Antibody Fv variants against a Streptomyces LexA-type DNA-binding domain

A tyrosine on a target helix, with hydrophobic side chains of the antibody gathered around it, is the landmark of this site. The target is a LexA repressor DNA-binding domain-containing protein from Streptomyces, possibly just one domain of it. Every structure and binding effect here is computed, not measured.

Target sequence: MARHRVDYLTDTQERILRYIREQITERGEAPTVAEIGDHVGMTSRASVHYQLVELETKGAIAREPRRSRGIRLL

Starting Fv: VH: QVQLVQSGAEVKKPGSSVKVSCKASGGSFSDDLYHWVRQAPGQGLEWIGRIFPLEGITNYNQKFKGRATITADKSTSTAYMELSSLRSEDTAVYYCARQEIEIIRGLAYWGQGTLVTVSS VL: QIQLTQSPSSLSASVGDRVTITCSASSSINILYWYQQKPGKAPKAWIYYATNLASGVPSRFSGSGSGTDYTLTISSLQPEDFATYYCQQTLRGVGTFGGGTKVEIK

Binder residues are marked HC for the heavy chain or LC for the light chain, and numbering is sequential along each chain, not by an antibody scheme. At the start, HC Leu33, Phe52, Ile57 and Ile101 surround that tyrosine, target Tyr50, while the LC lies against target Glu56 and Thr57. Each round mutates the incumbent, the best design so far, which stays in place unless a variant outranks it.

Round 1. Q: True or false: HC E102Q would cost the binder some of its binding. A: False; predicted binding is retained. HC Glu102, in CDR-H3, forms a salt bridge with target Arg45 and rests against target His49. Glutamine, similar in shape but neutral, keeps only the His49 contact, so the salt bridge appears dispensable. The incumbent stays.

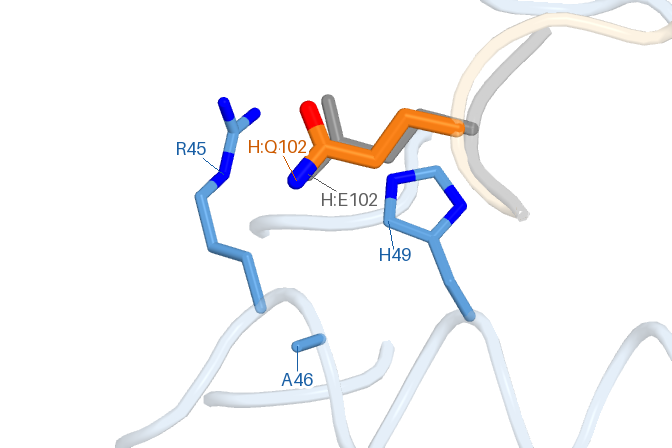
HC E102Q, with the old side chain in gray, the new one in orange, and target Arg45, Ala46 and His49 in blue. Dashes in these pictures mark polar contacts in a single prediction; the discussion ignores those that don't recur across predictions.

Round 2. Q: Does the LC R92K variant enhance binding? A: No, modelled binding is essentially unaltered. LC Arg92, in CDR-L3, packs against target Asp7 and forms a salt bridge with it, while its backbone hydrogen-bonds to that of target Thr57. Lysine, though still positive, keeps only the backbone bond. Elsewhere, HC Arg105 no longer sits near the like charge of target Arg66. The mutation is not kept.

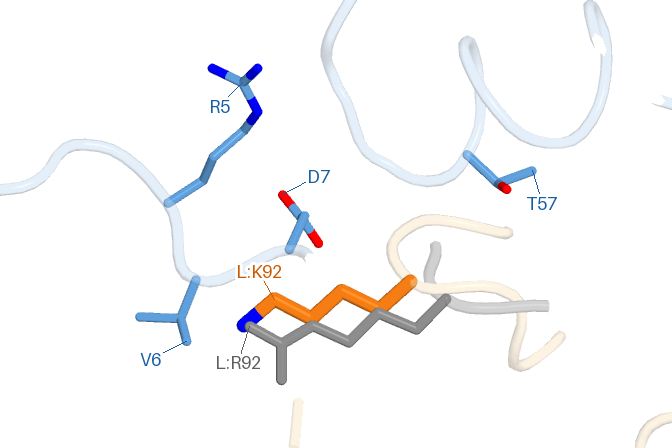
LC R92K beside target Asp7 and Thr57.

Round 3. Q: Would HC F52P bind weaker than the incumbent, or stronger? A: Far weaker, by prediction. HC Phe52, in CDR-H2, lays its ring against target Ala46, Ser47 and Tyr50. With proline, no reliable pose emerges, so there are no new contacts to read. Proline removes the aromatic surface and constrains the backbone, and either could matter.

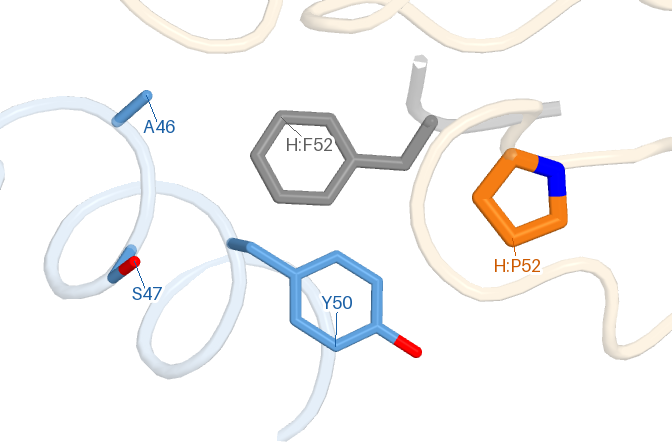
HC F52P with target Ala46, Ser47 and Tyr50.

Round 4. Q: True or false: LC R92N would cost some binding. A: False; it gains predicted binding. Asparagine replaces arginine's salt bridge to target Asp7 with a hydrogen bond, and gives up the backbone bond to target Thr57. LC Asn30 now bonds to that backbone instead, HC Arg50 gains a hydrogen bond to target Tyr50, and HC Arg105 parts from target Arg66. A compact, neutral side chain may let the wider interface settle. This variant becomes the incumbent.

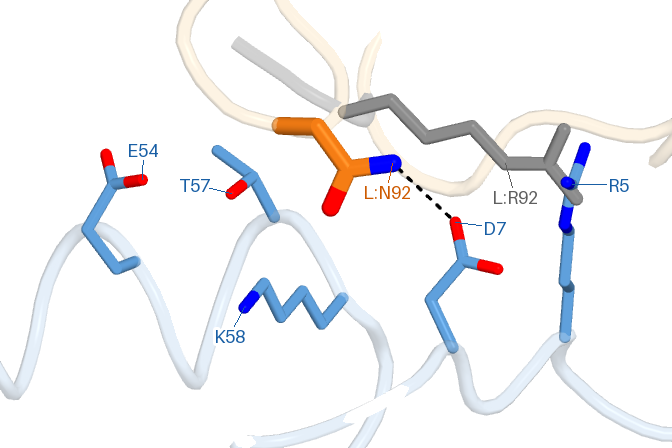
LC R92N near target Asp7, Thr57 and Lys58.

Round 5. Q: Does LC N30D enhance binding? A: No, it sharply reduces computed binding. LC Asn30, in CDR-L1, hydrogen-bonds to the backbone of target Arg5 and Thr57 and touches target Gly59. Aspartate lies against target Leu74 instead, in a shifted pose that loses the bonds from HC Arg50 to target Tyr50 and from LC Asn92 to target Asp7. A likely cause is that an amide can donate hydrogen bonds to backbone carbonyls, whereas a carboxylate cannot.

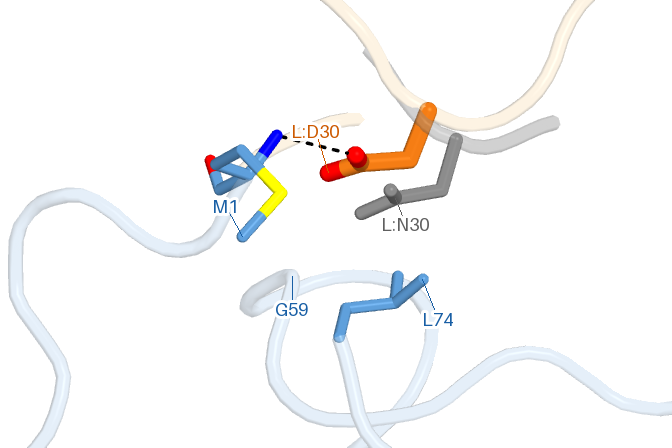
LC N30D near target Gly59 and Leu74, with the old binder laid onto the new pose.

Round 6. Q: Would LC L91Y bind weaker than the incumbent, or stronger? A: Probably neither; the predictions are roughly equal. LC Leu91, in CDR-L3, contacts target Thr57 and Lys58. Tyrosine keeps Lys58 and reaches target Asp7, packing against it and forming a hydrogen bond. Bonds elsewhere to target Tyr50 and Thr57 disappear, perhaps cancelling the gain. Leucine stays.

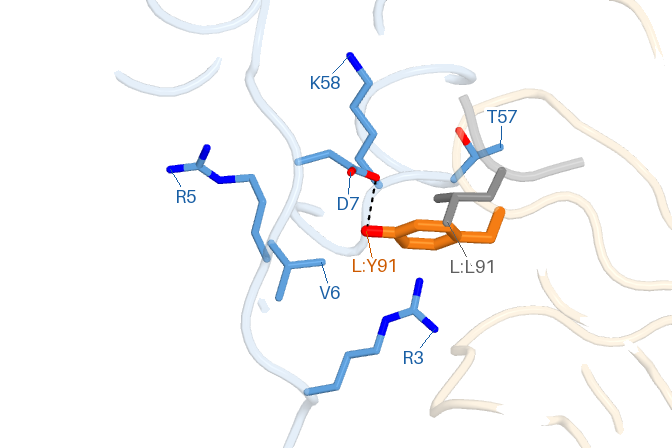
LC L91Y with target Asp7, Thr57 and Lys58.

Round 7. Q: True or false: LC L91I would weaken binding. A: False; binding is expected to hold. Isoleucine trades leucine's contacts with target Thr57 and Lys58 for one with target Arg5, and hydrogen bonds elsewhere to target Tyr50 and Asp7 are lost. With three side chains ranking alike despite different contacts, this position seems tolerant. The incumbent remains.

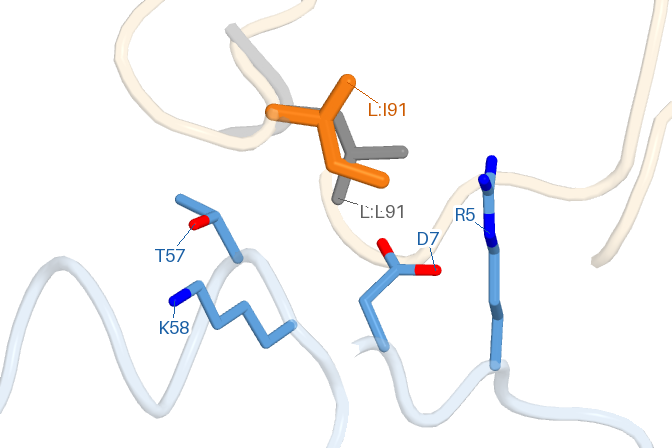
LC L91I beside target Arg5, Thr57 and Lys58.

Round 8. Q: Does HC I57F improve binding? A: No, predicted binding is about the same. At this CDR-H2 position, isoleucine and phenylalanine both lean on target Tyr50. Hydrogen bonds rearrange elsewhere, with the LC losing target Asp7 and gaining the backbone of target Glu56. The larger ring apparently offers no net advantage, and isoleucine stays.

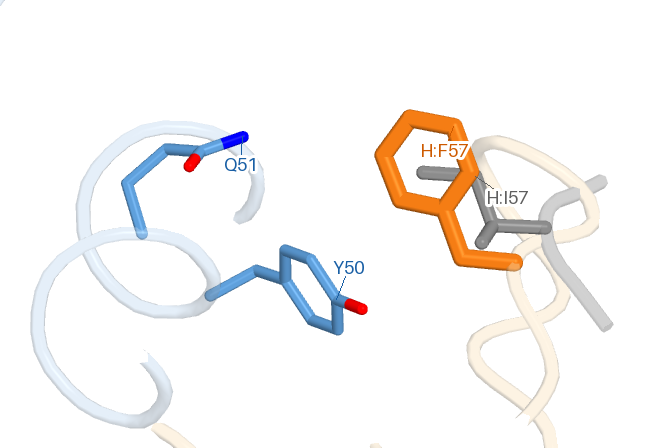
HC I57F next to target Tyr50 and Gln51.

Round 9. Q: Would HC F52W bind weaker than the incumbent, or stronger? A: Weaker, the model suggests. Tryptophan keeps phenylalanine's contacts with target Ser47 and Tyr50 but loses target Ala46. The pose shifts, breaking the hydrogen bonds from HC Glu55 to Ser47 and from HC Arg50 to Tyr50. The double ring is probably too bulky to sit as phenylalanine does.

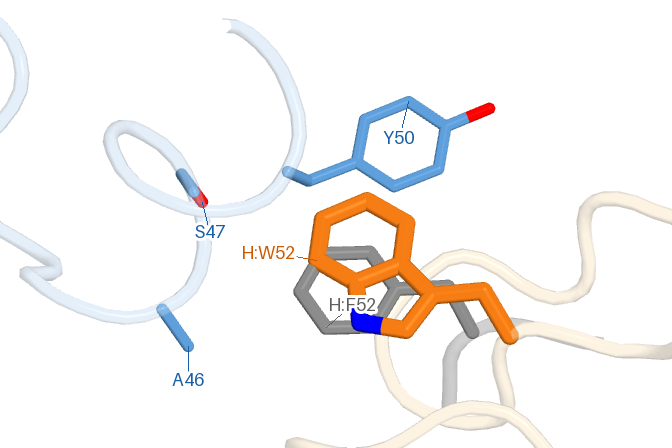
HC F52W with target Ala46, Ser47 and Tyr50.

Round 10. Q: True or false: HC D31G would cost some binding. A: False; computed binding is retained. HC Asp31, in CDR-H1, rests on target Ala46, which glycine only grazes. Since the whole side chain can go, that contact seems to contribute little. The incumbent is unchanged.

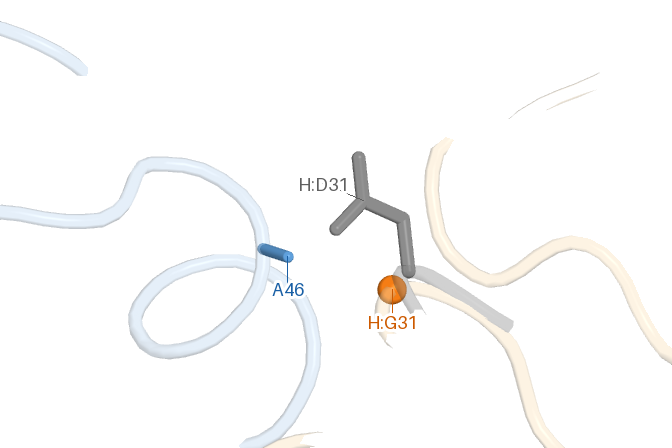
HC D31G beside target Ala46.

Round 11. Q: Does HC F52V enhance binding? A: No, it greatly reduces predicted binding. The model cannot place this variant on the target with confidence. Valine is hydrophobic but presumably too short to span target Ala46, Ser47 and Tyr50 as phenylalanine does. This suggests that the missing ring mattered for proline too.

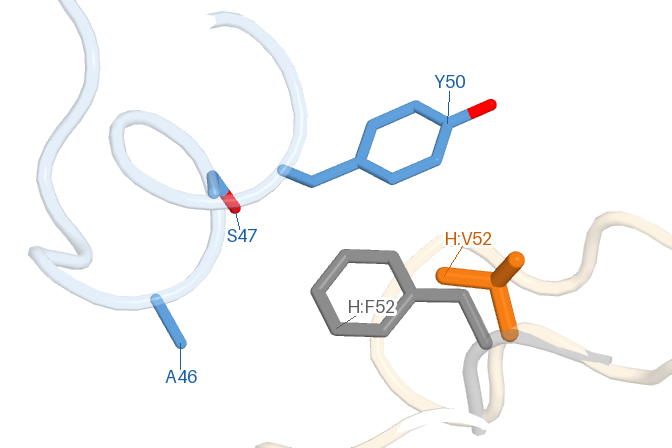
HC F52V with target Ala46, Ser47 and Tyr50.

Round 12. Q: Would LC N30L bind weaker than the incumbent, or stronger? A: Weaker, as modelled. Leucine preserves the contact with target Gly59 but cannot make asparagine's hydrogen bonds to the backbone of target Arg5 and Thr57. Taken with the aspartate result, this points to a preference for a neutral hydrogen-bond donor.

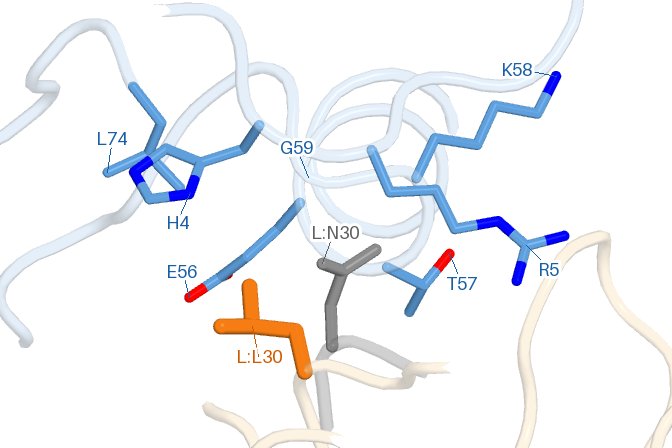
LC N30L near target Arg5, Thr57 and Gly59.

Round 13. Q: True or false: HC I101V would give up some binding. A: False; it is predicted to gain binding. HC Ile101, in CDR-H3, touches target Ala46, His49 and Tyr50. Valine keeps the latter two, exchanges Ala46 for target Val53, and preserves a backbone hydrogen bond to target Arg63. One carbon smaller and still branched, it may fit this helix face more comfortably. The mutation joins LC R92N in the incumbent.

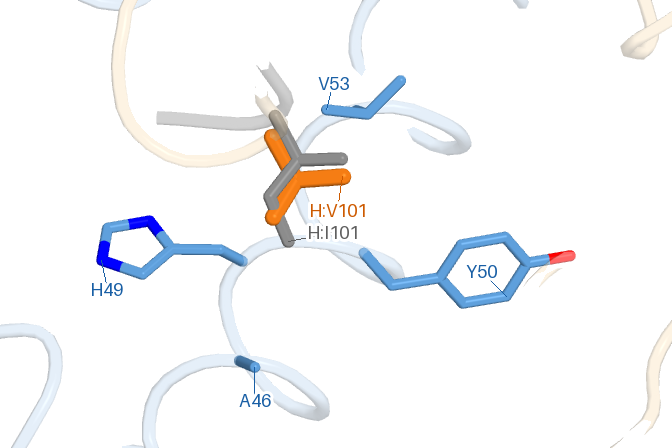
HC I101V among target Ala46, His49, Tyr50 and Val53.

Round 14. Q: Does LC N92L enhance binding? A: No, it reduces modelled binding. In the current incumbent, LC Asn92 only brushes target Tyr8, Thr57 and Lys58. Leucine makes a backbone-to-backbone bond with Thr57, but LC Asn30 loses its hold on target Thr57 and Gly59, and HC Val101 loses target Tyr50. Those losses may outweigh new packing by LC Tyr48 and Tyr49 against target Pro65.

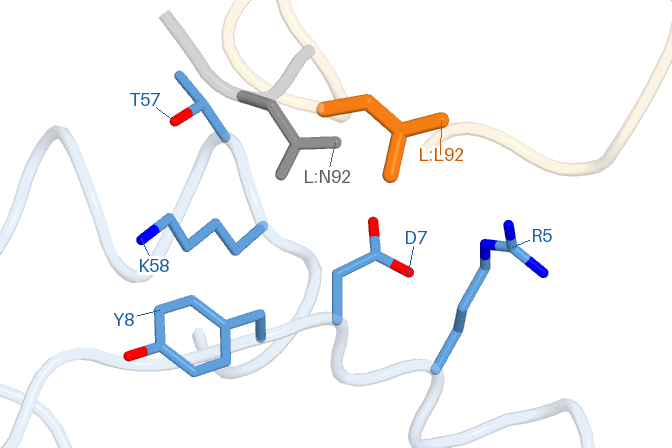
LC N92L beside target Tyr8, Thr57 and Lys58.

Round 15. Q: Would HC F52Y bind weaker than the incumbent, or stronger? A: Much weaker, by prediction. Of phenylalanine's three partners, tyrosine keeps only target Tyr50, and HC Glu55 loses its hydrogen bond to target Ser47. The only addition is a hydroxyl, so this spot seems to have little room for extra bulk or a buried polar group.

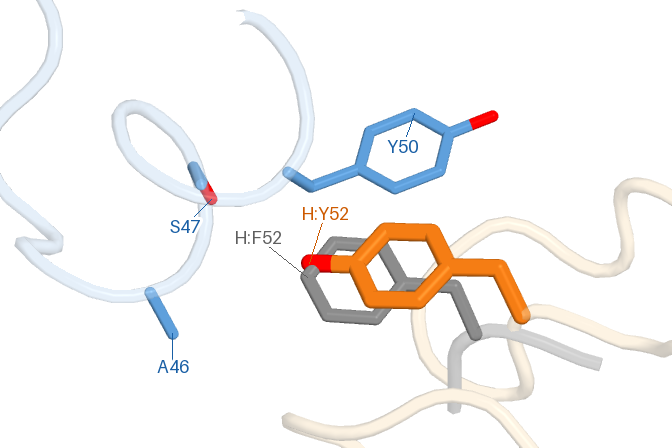
HC F52Y with target Ala46, Ser47 and Tyr50.

Round 16. Q: True or false: LC N92E would cost some binding. A: False; predicted binding holds. Like asparagine, glutamate merely skims the target, here at Glu54, Thr57 and Lys58. The position seems to suit polar side chains without positive charge, though such light contacts do not show why. Asparagine stays.

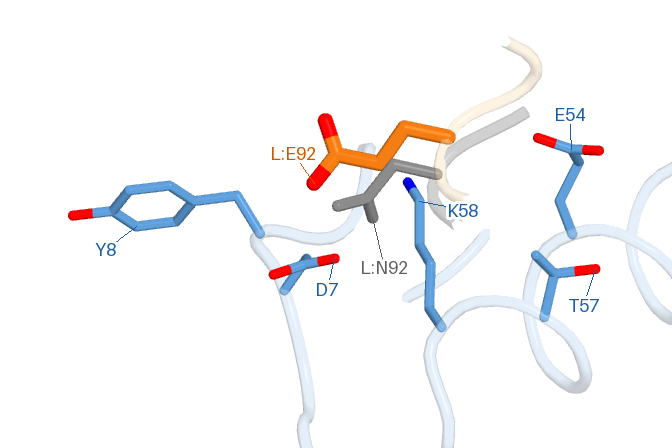
LC N92E near target Glu54, Thr57 and Lys58.

Round 17. Q: Does HC I104N enhance binding? A: Yes, computed binding improves greatly. HC Ile104, in CDR-H3, presses against target Arg63, whereas asparagine makes only glancing contact with target Val53 and Arg63. The contacts do not explain the gain, although a smaller, polar residue might be easier to accommodate beside a charged arginine. The mutation is carried into the incumbent.

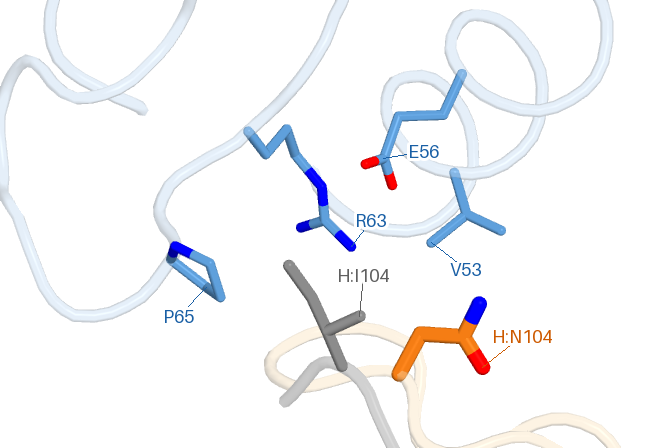
HC I104N with target Val53, Arg63 and Pro65.

Round 18. Q: Would LC I31R bind weaker than the incumbent, or stronger? A: Far weaker, the model predicts. LC Ile31, in CDR-L1, lies across target Glu56 and Thr57. Arginine adds a salt bridge to Glu56 but leaves Thr57. LC Asn30 moves its hydrogen bond from the backbone of Thr57 to that of Glu56 and loses target Gly59, while HC Arg50 loses its bond to target Tyr50. The new charge pair apparently cannot repay the disturbed fit, and isoleucine stays.

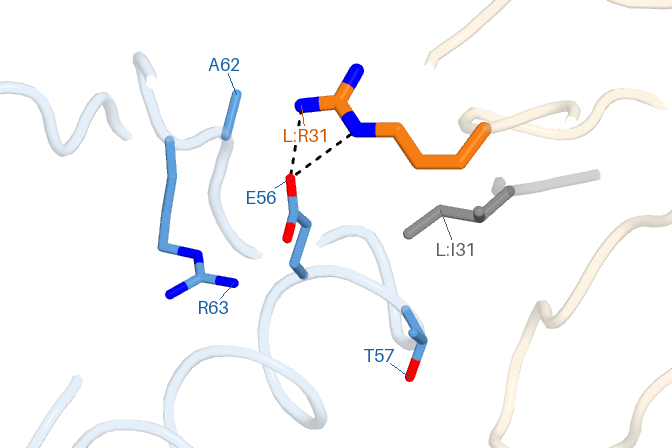
LC I31R beside target Glu56 and Thr57.

The best design overall is LC R92N + HC I101V + HC I104N, which is predicted to bind far better than the start and has a confidently modelled interface.

Final Fv: VH: QVQLVQSGAEVKKPGSSVKVSCKASGGSFSDDLYHWVRQAPGQGLEWIGRIFPLEGITNYNQKFKGRATITADKSTSTAYMELSSLRSEDTAVYYCARQEVEINRGLAYWGQGTLVTVSS VL: QIQLTQSPSSLSASVGDRVTITCSASSSINILYWYQQKPGKAPKAWIYYATNLASGVPSRFSGSGSGTDYTLTISSLQPEDFATYYCQQTLNGVGTFGGGTKVEIK

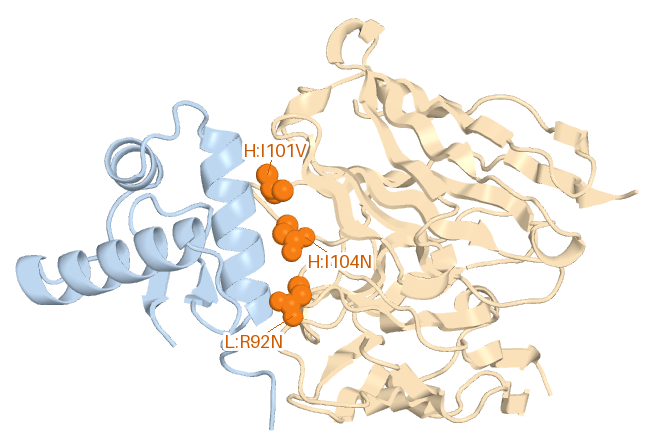
The whole final complex, with the target in pale blue, the binder in pale orange, and the side chains of LC R92N + HC I101V + HC I104N as orange spheres.

What, then, does this target want from a binder? The predictions favor a closely fitted hydrophobic cover over the helix bearing target Ala46, His49 and Tyr50. HC position 52 is the most demanding one tested: phenylalanine outranks tryptophan, and far outranks tyrosine, valine and proline. Valine is preferred to isoleucine at HC 101, and HC Leu33 and Ile57 complete the cover. Around it, HC Arg50 pairs with target Glu54, HC Glu55 with target Ser47, and LC Tyr49 with target Glu56, though no round mutates these three.

Near target Glu56 through Gly59, the predictions favor a neutral amide at LC 30 and hydrophobic isoleucine at LC 31, and disfavor aspartate or leucine at the first and arginine at the second. At the lightly touching positions, they favor asparagine at HC 104, and asparagine or glutamate over leucine or a positive charge at LC 92. HC 31, 57 and 102 and LC 91 tolerate the mutations tried. Finally, the predictions give no reason to chase salt bridges here: some can be removed at no cost, and the one added comes with a large predicted loss.